The target is a STAS-like domain-containing protein from Actinomycetes.

Target sequence: MEPILFDVVQLGQFPATRSRGREGRDRLEDKLVGKQRIDLTIDFTGVNAMTISFADEFLGKFLSTFDTEKFEATVKLAGLNAENFEAVEICLERRDTPAAVVNPDGSLTLVGDRILADTFAAIPQGKEFKANDVADALDLSAQNANNRLKRLATAGALRKTRSSAPSRGGKEFVYTVVTADVPDGQGLVDS

Starting minibinder: SRAEELRELFRFARYVATRDKEIGERYERAMAEILELLEEEGFSEENKDEIYNRAVEIVDRYVGL

Structure prediction before any mutation:
Amino acid sequence: MEPILFDVVQLGQFPATRSRGREGRDRLEDKLVGKQRIDLTIDFTGVNAMTISFADEFLGKFLSTFDTEKFEATVKLAGLNAENFEAVEICLERRDTPAAVVNPDGSLTLVGDRILADTFAAIPQGKEFKANDVADALDLSAQNANNRLKRLATAGALRKTRSSAPSRGGKEFVYTVVTADVPDGQGLVDS
Amino acid sequence: SRAEELRELFRFARYVATRDKEIGERYERAMAEILELLEEEGFSEENKDEIYNRAVEIVDRYVGL
């Protein structure tokens, strides 16, 4: 997977307007042109505060329209202070658009949907798993577990791969949680 | 709405002034010019998008990126 880092602070320490949000979303989309099999990190480090309008136009609209399946992408948000985390929560809940967030301690949480957040919290990081493992762990039907994992993969919170040796005929997918690793910005800041 | 976005912008400018004096002062100067724009042109359904776009230009001029 190719790591891609978008530094939101290029849009300002206090971005406020939908115009600034749209400019940021355009820059992010341009960075993805022609890419596949990517791990996208949207890094809010250095953004001191932002309006809900900026967060929605930049992030809400991007996440609700980004085709993770086409790009074979994972997506995570990073560098959110507590106030900006709240702004993101509001925007994503309003759009019913879940997203993975890297916490300051390096753990991952999912925002934007409470059921998916609870499901995501039950999945061990750094470990391959199948829908049946989640169904067993949470006492869900196989269909319910598959539906939740499909939504998490669409959000970019899981990477999905096809099993090379299906045990019972038909296709069986193997999942991993999006990496919590945030790319080092040293190589990106050298102009 | 554009009216709600303008109110949010004024509220945010006051908040920024509590966090950063230099950037906060730039926002406050931008808000003062936007208030002059609103007094001169009004704010209606017919001109709301034009007024908002001009307000954004004012913010960009004082605050930058």

All structures here are computed, and each effect on binding comes from a calculation on the modelled interface rather than from an experiment.

The first variant carries Y15H in the binder's first helix, and it is predicted to bind better than the starting design. Y15 packs against the target's A49 and E83 and hydrogen bonds to E83. Histidine gives up A49 but keeps both kinds of contact with E83, while the binder's R19 gains a hydrogen bond to the backbone of the target's N48. The smaller ring may still reach the carboxylate while letting its neighbor settle closer. This variant becomes the parent, the design on which further substitutions are made.

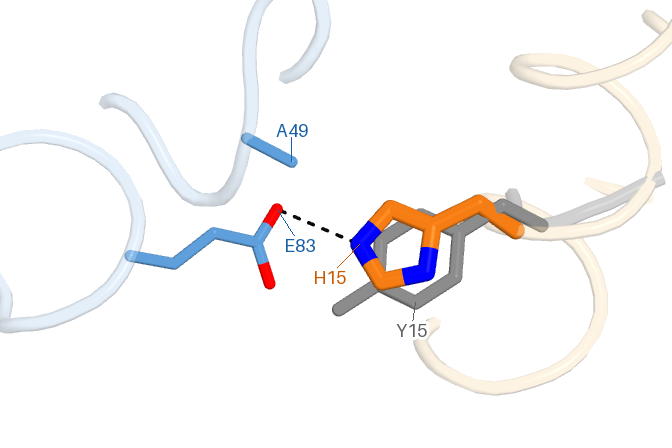
Y15H beside the target's A49 and E83, with the old side chain in gray, the new one in orange and target residues in blue. Dashes in these pictures mark polar contacts in a single prediction; only those that persist from model to model count as bonds in the text.

The combined effect of E8R, Y27W and L65F on predicted binding is strongly detrimental. In the parent, E8 rests on the target's T51 and hydrogen bonds to S53 and to the backbone of I52 and S53. Y27, in the second helix, bonds to the target's F14 backbone and packs on A16, while the terminal L65 meets the target's G12 and R20. The variant docks differently, and none of the new residues holds a steady contact. Arginine cannot accept hydrogen bonds as glutamate does, which is a plausible cause, although the bulkier rings may also contribute.

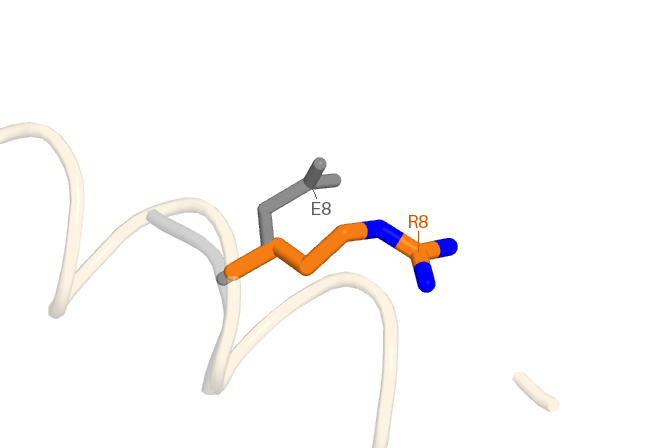
E8R, with the parent superimposed on the variant's pose and no target residue near enough to draw.

Together, E8A, R19K and G64P are predicted to destabilize the complex greatly. Alanine removes the carboxylate behind E8's hydrogen bonds. R19 lies against the target's F14, bonds to N48 and forms a salt bridge with E83, whereas G64 only grazes the target's R20. The binder shifts to another pose in which all three replacements lack stable contacts, so this variant alone cannot tell which is responsible.

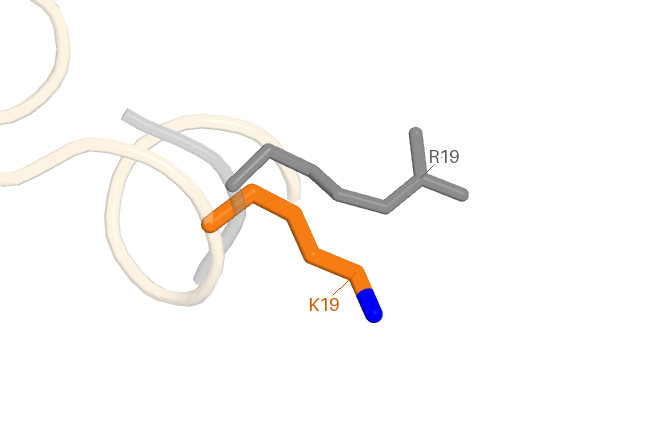
R19K, with the parent overlaid on the variant's pose and no target residue within drawing range.

The variant with E5Q, L9M and F12G, all in the first helix, is expected to be a far worse binder than the parent. E5 forms a salt bridge with the target's R18, L9 packs on A16, and F12 nestles among the target's F14, A16, A49, M50 and T51. These contacts disappear as the pose changes. Glycine strips away the central ring and also favors helices poorly, making it a likely but unproven culprit.

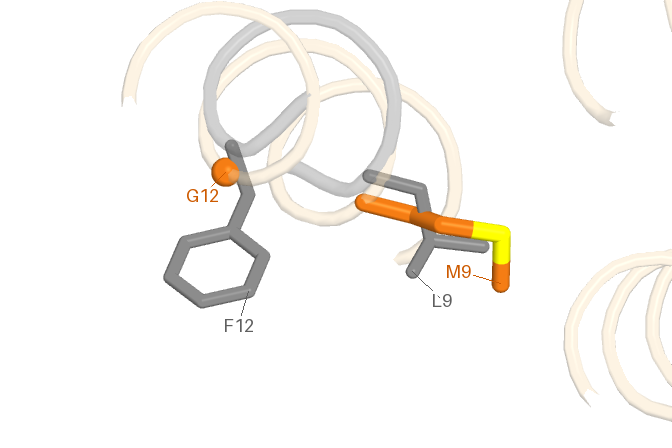
F12G and L9M, with the parent superimposed on the variant's pose and no target residue close enough to show.

The modelled effect of F12L, H15I and R19Y on binding is severely unfavorable. No reliable pose emerges, so there are no new contacts to inspect. Chemically, leucine offers less flat surface than F12, isoleucine cannot reproduce H15's hydrogen bond to the target's E83, and tyrosine lacks the charge that R19 pairs with that same glutamate.

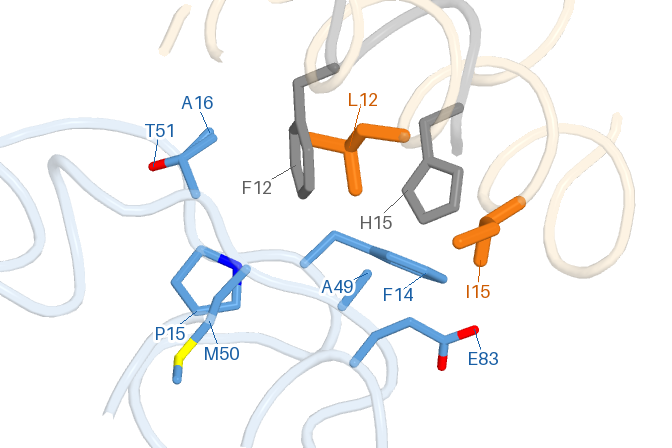
F12L and H15I among the target's F14, P15, A16, A49, M50, T51 and E83.

On its own, R19K leaves the predicted stability of the complex about unchanged. Lysine retains the packing on the target's F14, a hydrogen bond to N48 and the salt bridge with E83, losing only the bond to the N48 backbone. A long, positive side chain seems sufficient here, which suggests that the earlier loss with E8A and G64P did not stem from lysine alone. The parent keeps R19.

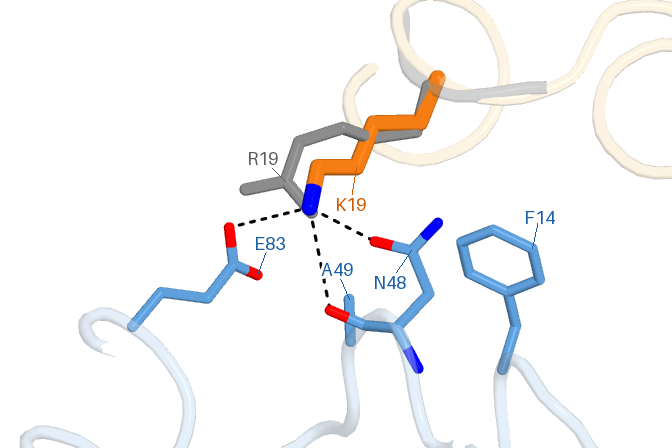
R19K with the target's F14, N48, A49 and E83.

With H15R, V16P and D20E, the variant is predicted to bind much worse than the parent. H15 engages the target's E83, while V16 and the loop residue D20 both lie against the target's F14. The variant cannot be placed with confidence. Proline lacks the backbone hydrogen that a helix needs and may distort this stretch, though the longer side chains at 15 and 20 could also interfere.

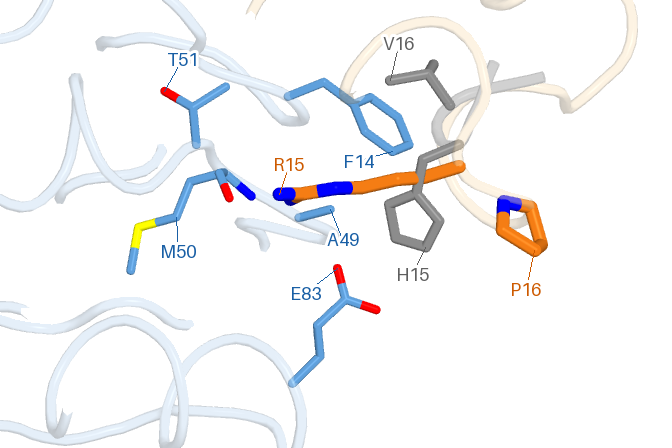
H15R and V16P, overlaid on the parent's pose, with the target's F14, A49, M50, T51 and E83.

The effect of F12W alone on computed binding is highly detrimental. Phenylalanine fits between the target's F14 and A16 on one side and A49 through T51 on the other, but tryptophan finds no steady contact and the binder docks elsewise. Since both residues are aromatic, the site appears to select for size and shape as well as hydrophobicity.

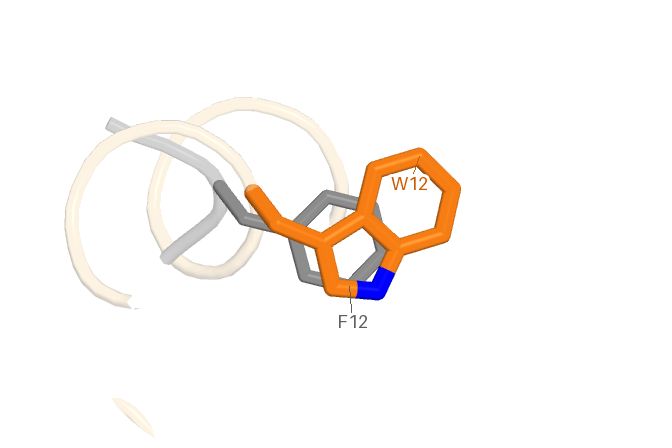
F12W, with the parent laid over the variant's pose and no target residue near enough to draw.

Combining E8R, F12D and L65I is predicted to destabilize the complex sharply. The pose changes, and the contacts made by E8, F12 and L65 all vanish. Reversing the charge at 8 probably disrupts the hydrogen bonds around the target's S53, and aspartate at 12 would be costly to bury against a largely nonpolar patch. Their separate shares remain unknown.

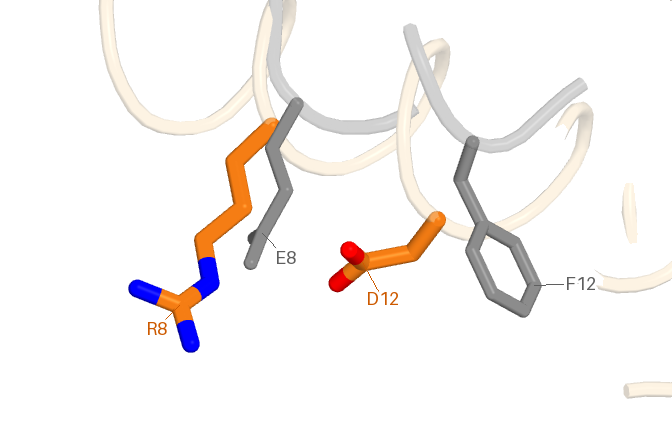
F12D and E8R, with the parent superimposed on the variant's pose and no target residue within drawing range.

The variant with I34V, E57A and L65A is predicted to be a better binder than the parent. Positions 34 and 57, in the second and third helices, have no steady target contact before or after. A65 gives up leucine's packing on the target's G12 and the backbone hydrogen bond to R20, merely brushing Q10 and R20. Elsewhere, the binder's E5 now packs on the target's R18, and its D60 packs on and hydrogen bonds to T17. A small readjustment may bring the third helix closer, but no single substitution can be credited. All three pass into the new parent.

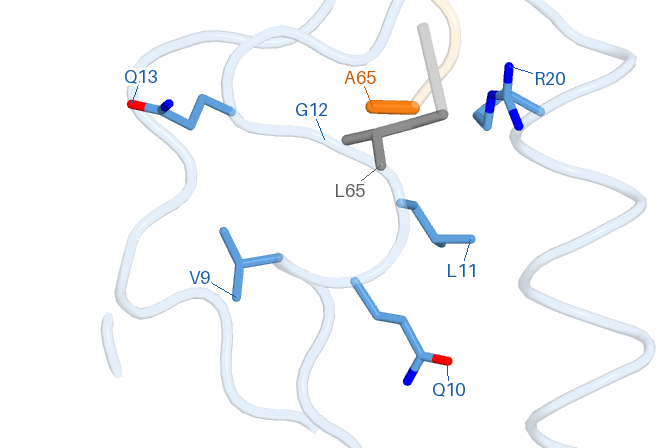
L65A near the target's V9, Q10, L11, G12, Q13 and R20.

The joint effect of R11I, V56T and G64P on predicted binding is favorable. Position 11, in the first helix, still makes no steady contact. T56 packs on the target's T17 as valine does, and P64, like glycine, only skims R20. The gains arise nearby: the backbone of the binder's V63 hydrogen bonds to the target's R20, and A65 packs on L11 and R20. Proline may stiffen the tail in a useful shape, although its effect is not isolated. This variant takes over as the parent.

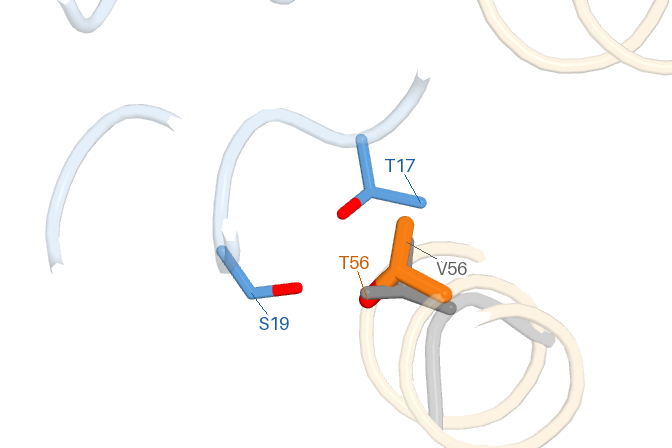
V56T beside the target's T17 and S19.

Y27Q is expected to destabilize the complex markedly. Tyrosine both hydrogen bonds to the target's F14 backbone and packs on A16, and with glutamine no dependable pose is found. Glutamine can form hydrogen bonds too, so the reach and rigidity of the ring probably matter for placing one here.

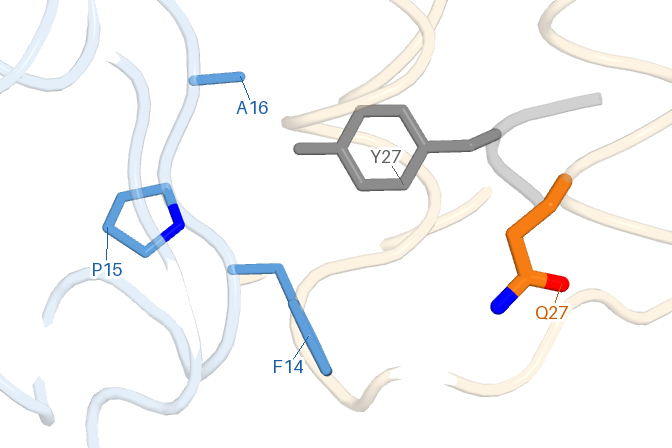
Y27Q, overlaid on the parent's pose, with the target's F14, P15 and A16.

The D60S variant is predicted to be a much poorer binder than the parent. From the third helix, D60 hydrogen bonds to the target's T17 and S19, packs on T17 and forms a salt bridge with R20. Serine keeps only a glancing contact with R20, and the binder's H15 also loses its packing on E83. A short, neutral hydroxyl apparently cannot stand in for the carboxylate in this network.

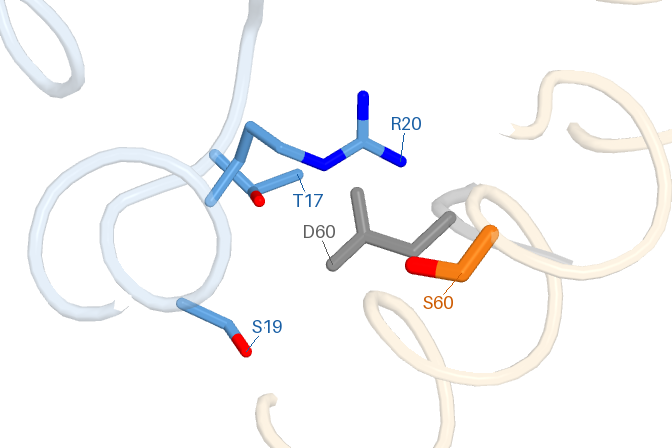
D60S with the target's T17, S19 and R20.

In the current parent, the modelled effect of R19K on binding is essentially neutral. Both side chains pack on the target's F14, hydrogen bond to N48 and pair with E83. This again suggests that length and positive charge are what count, and R19 stays.

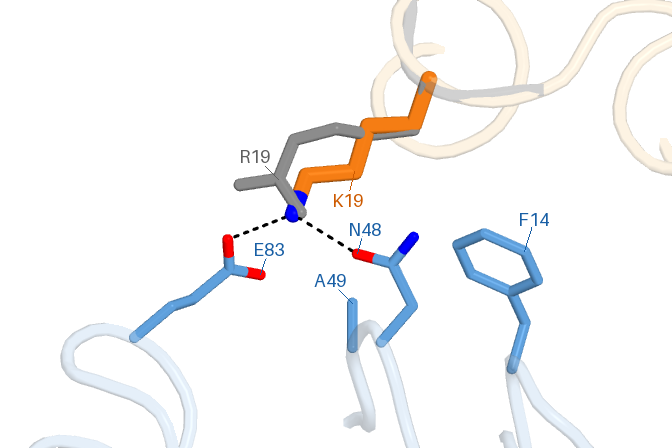
R19K alongside the target's F14, N48, A49 and E83.

L9M, F12E and D20N together are predicted to destabilize the complex severely. In the parent, L9 touches the target's A16, D20 touches F14, and F12 spans both, but the variant has no trustworthy pose. Replacing the central ring with a charge is the likeliest cause, though the two milder changes are not tested alone.

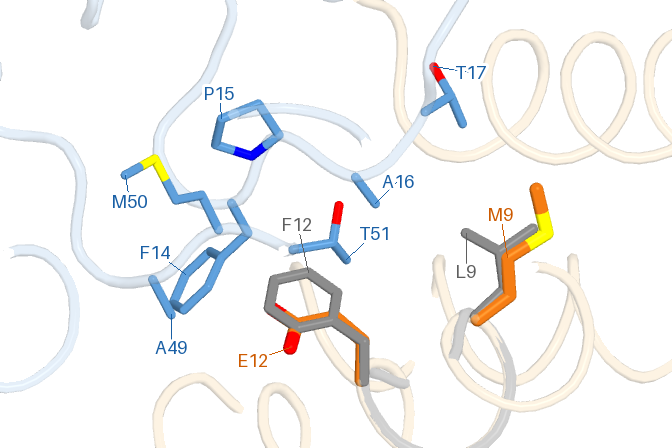
F12E and L9M, overlaid on the parent's pose, with the target's F14, P15, A16, T17, A49, M50 and T51.

The best design overall carries R11I, Y15H, I34V, V56T, E57A, G64P and L65A. It has a confidently modelled interface and is predicted to bind far better than the starting design.

Final minibinder: SRAEELRELFIFARHVATRDKEIGERYERAMAEVLELLEEEGFSEENKDEIYNRATAIVDRYVPA

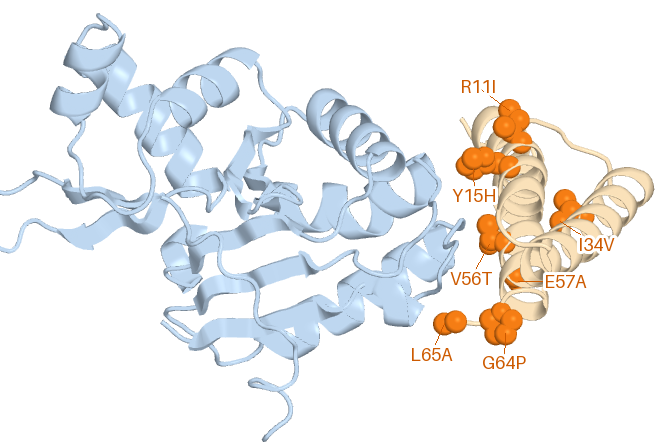
The final complex, with the target in pale blue, the binder in pale orange and side chains that differ from the start as orange spheres.

Against this target, the predictions favor a binder that surrounds the loop from F14 to T17. Phenylalanine at binder position 12 sits at the center and tyrosine at 27 bonds to the loop's backbone, with L9, V16, D20, I23, T56 and V59 adding packing. Around them, the favored polar residues are aspartate at 60 for the target's T17, S19 and R20, histidine at 15 for E83, and arginine or lysine at 19 for N48 and E83. Glutamates at 5 and 8, facing the target's R18 and its I52 and S53, also seem worth keeping, although they are only changed alongside other positions. The tail accommodates proline at 64 and alanine at 65 near the target's L11 and R20.

The predictions argue most directly against tryptophan at 12, glutamine at 27 and serine at 60. Combined substitutions also caution against small or charged residues at 12, loss of the carboxylate at 8 and proline at 16. The modelled gains come from changes around the edges that leave these anchors in place.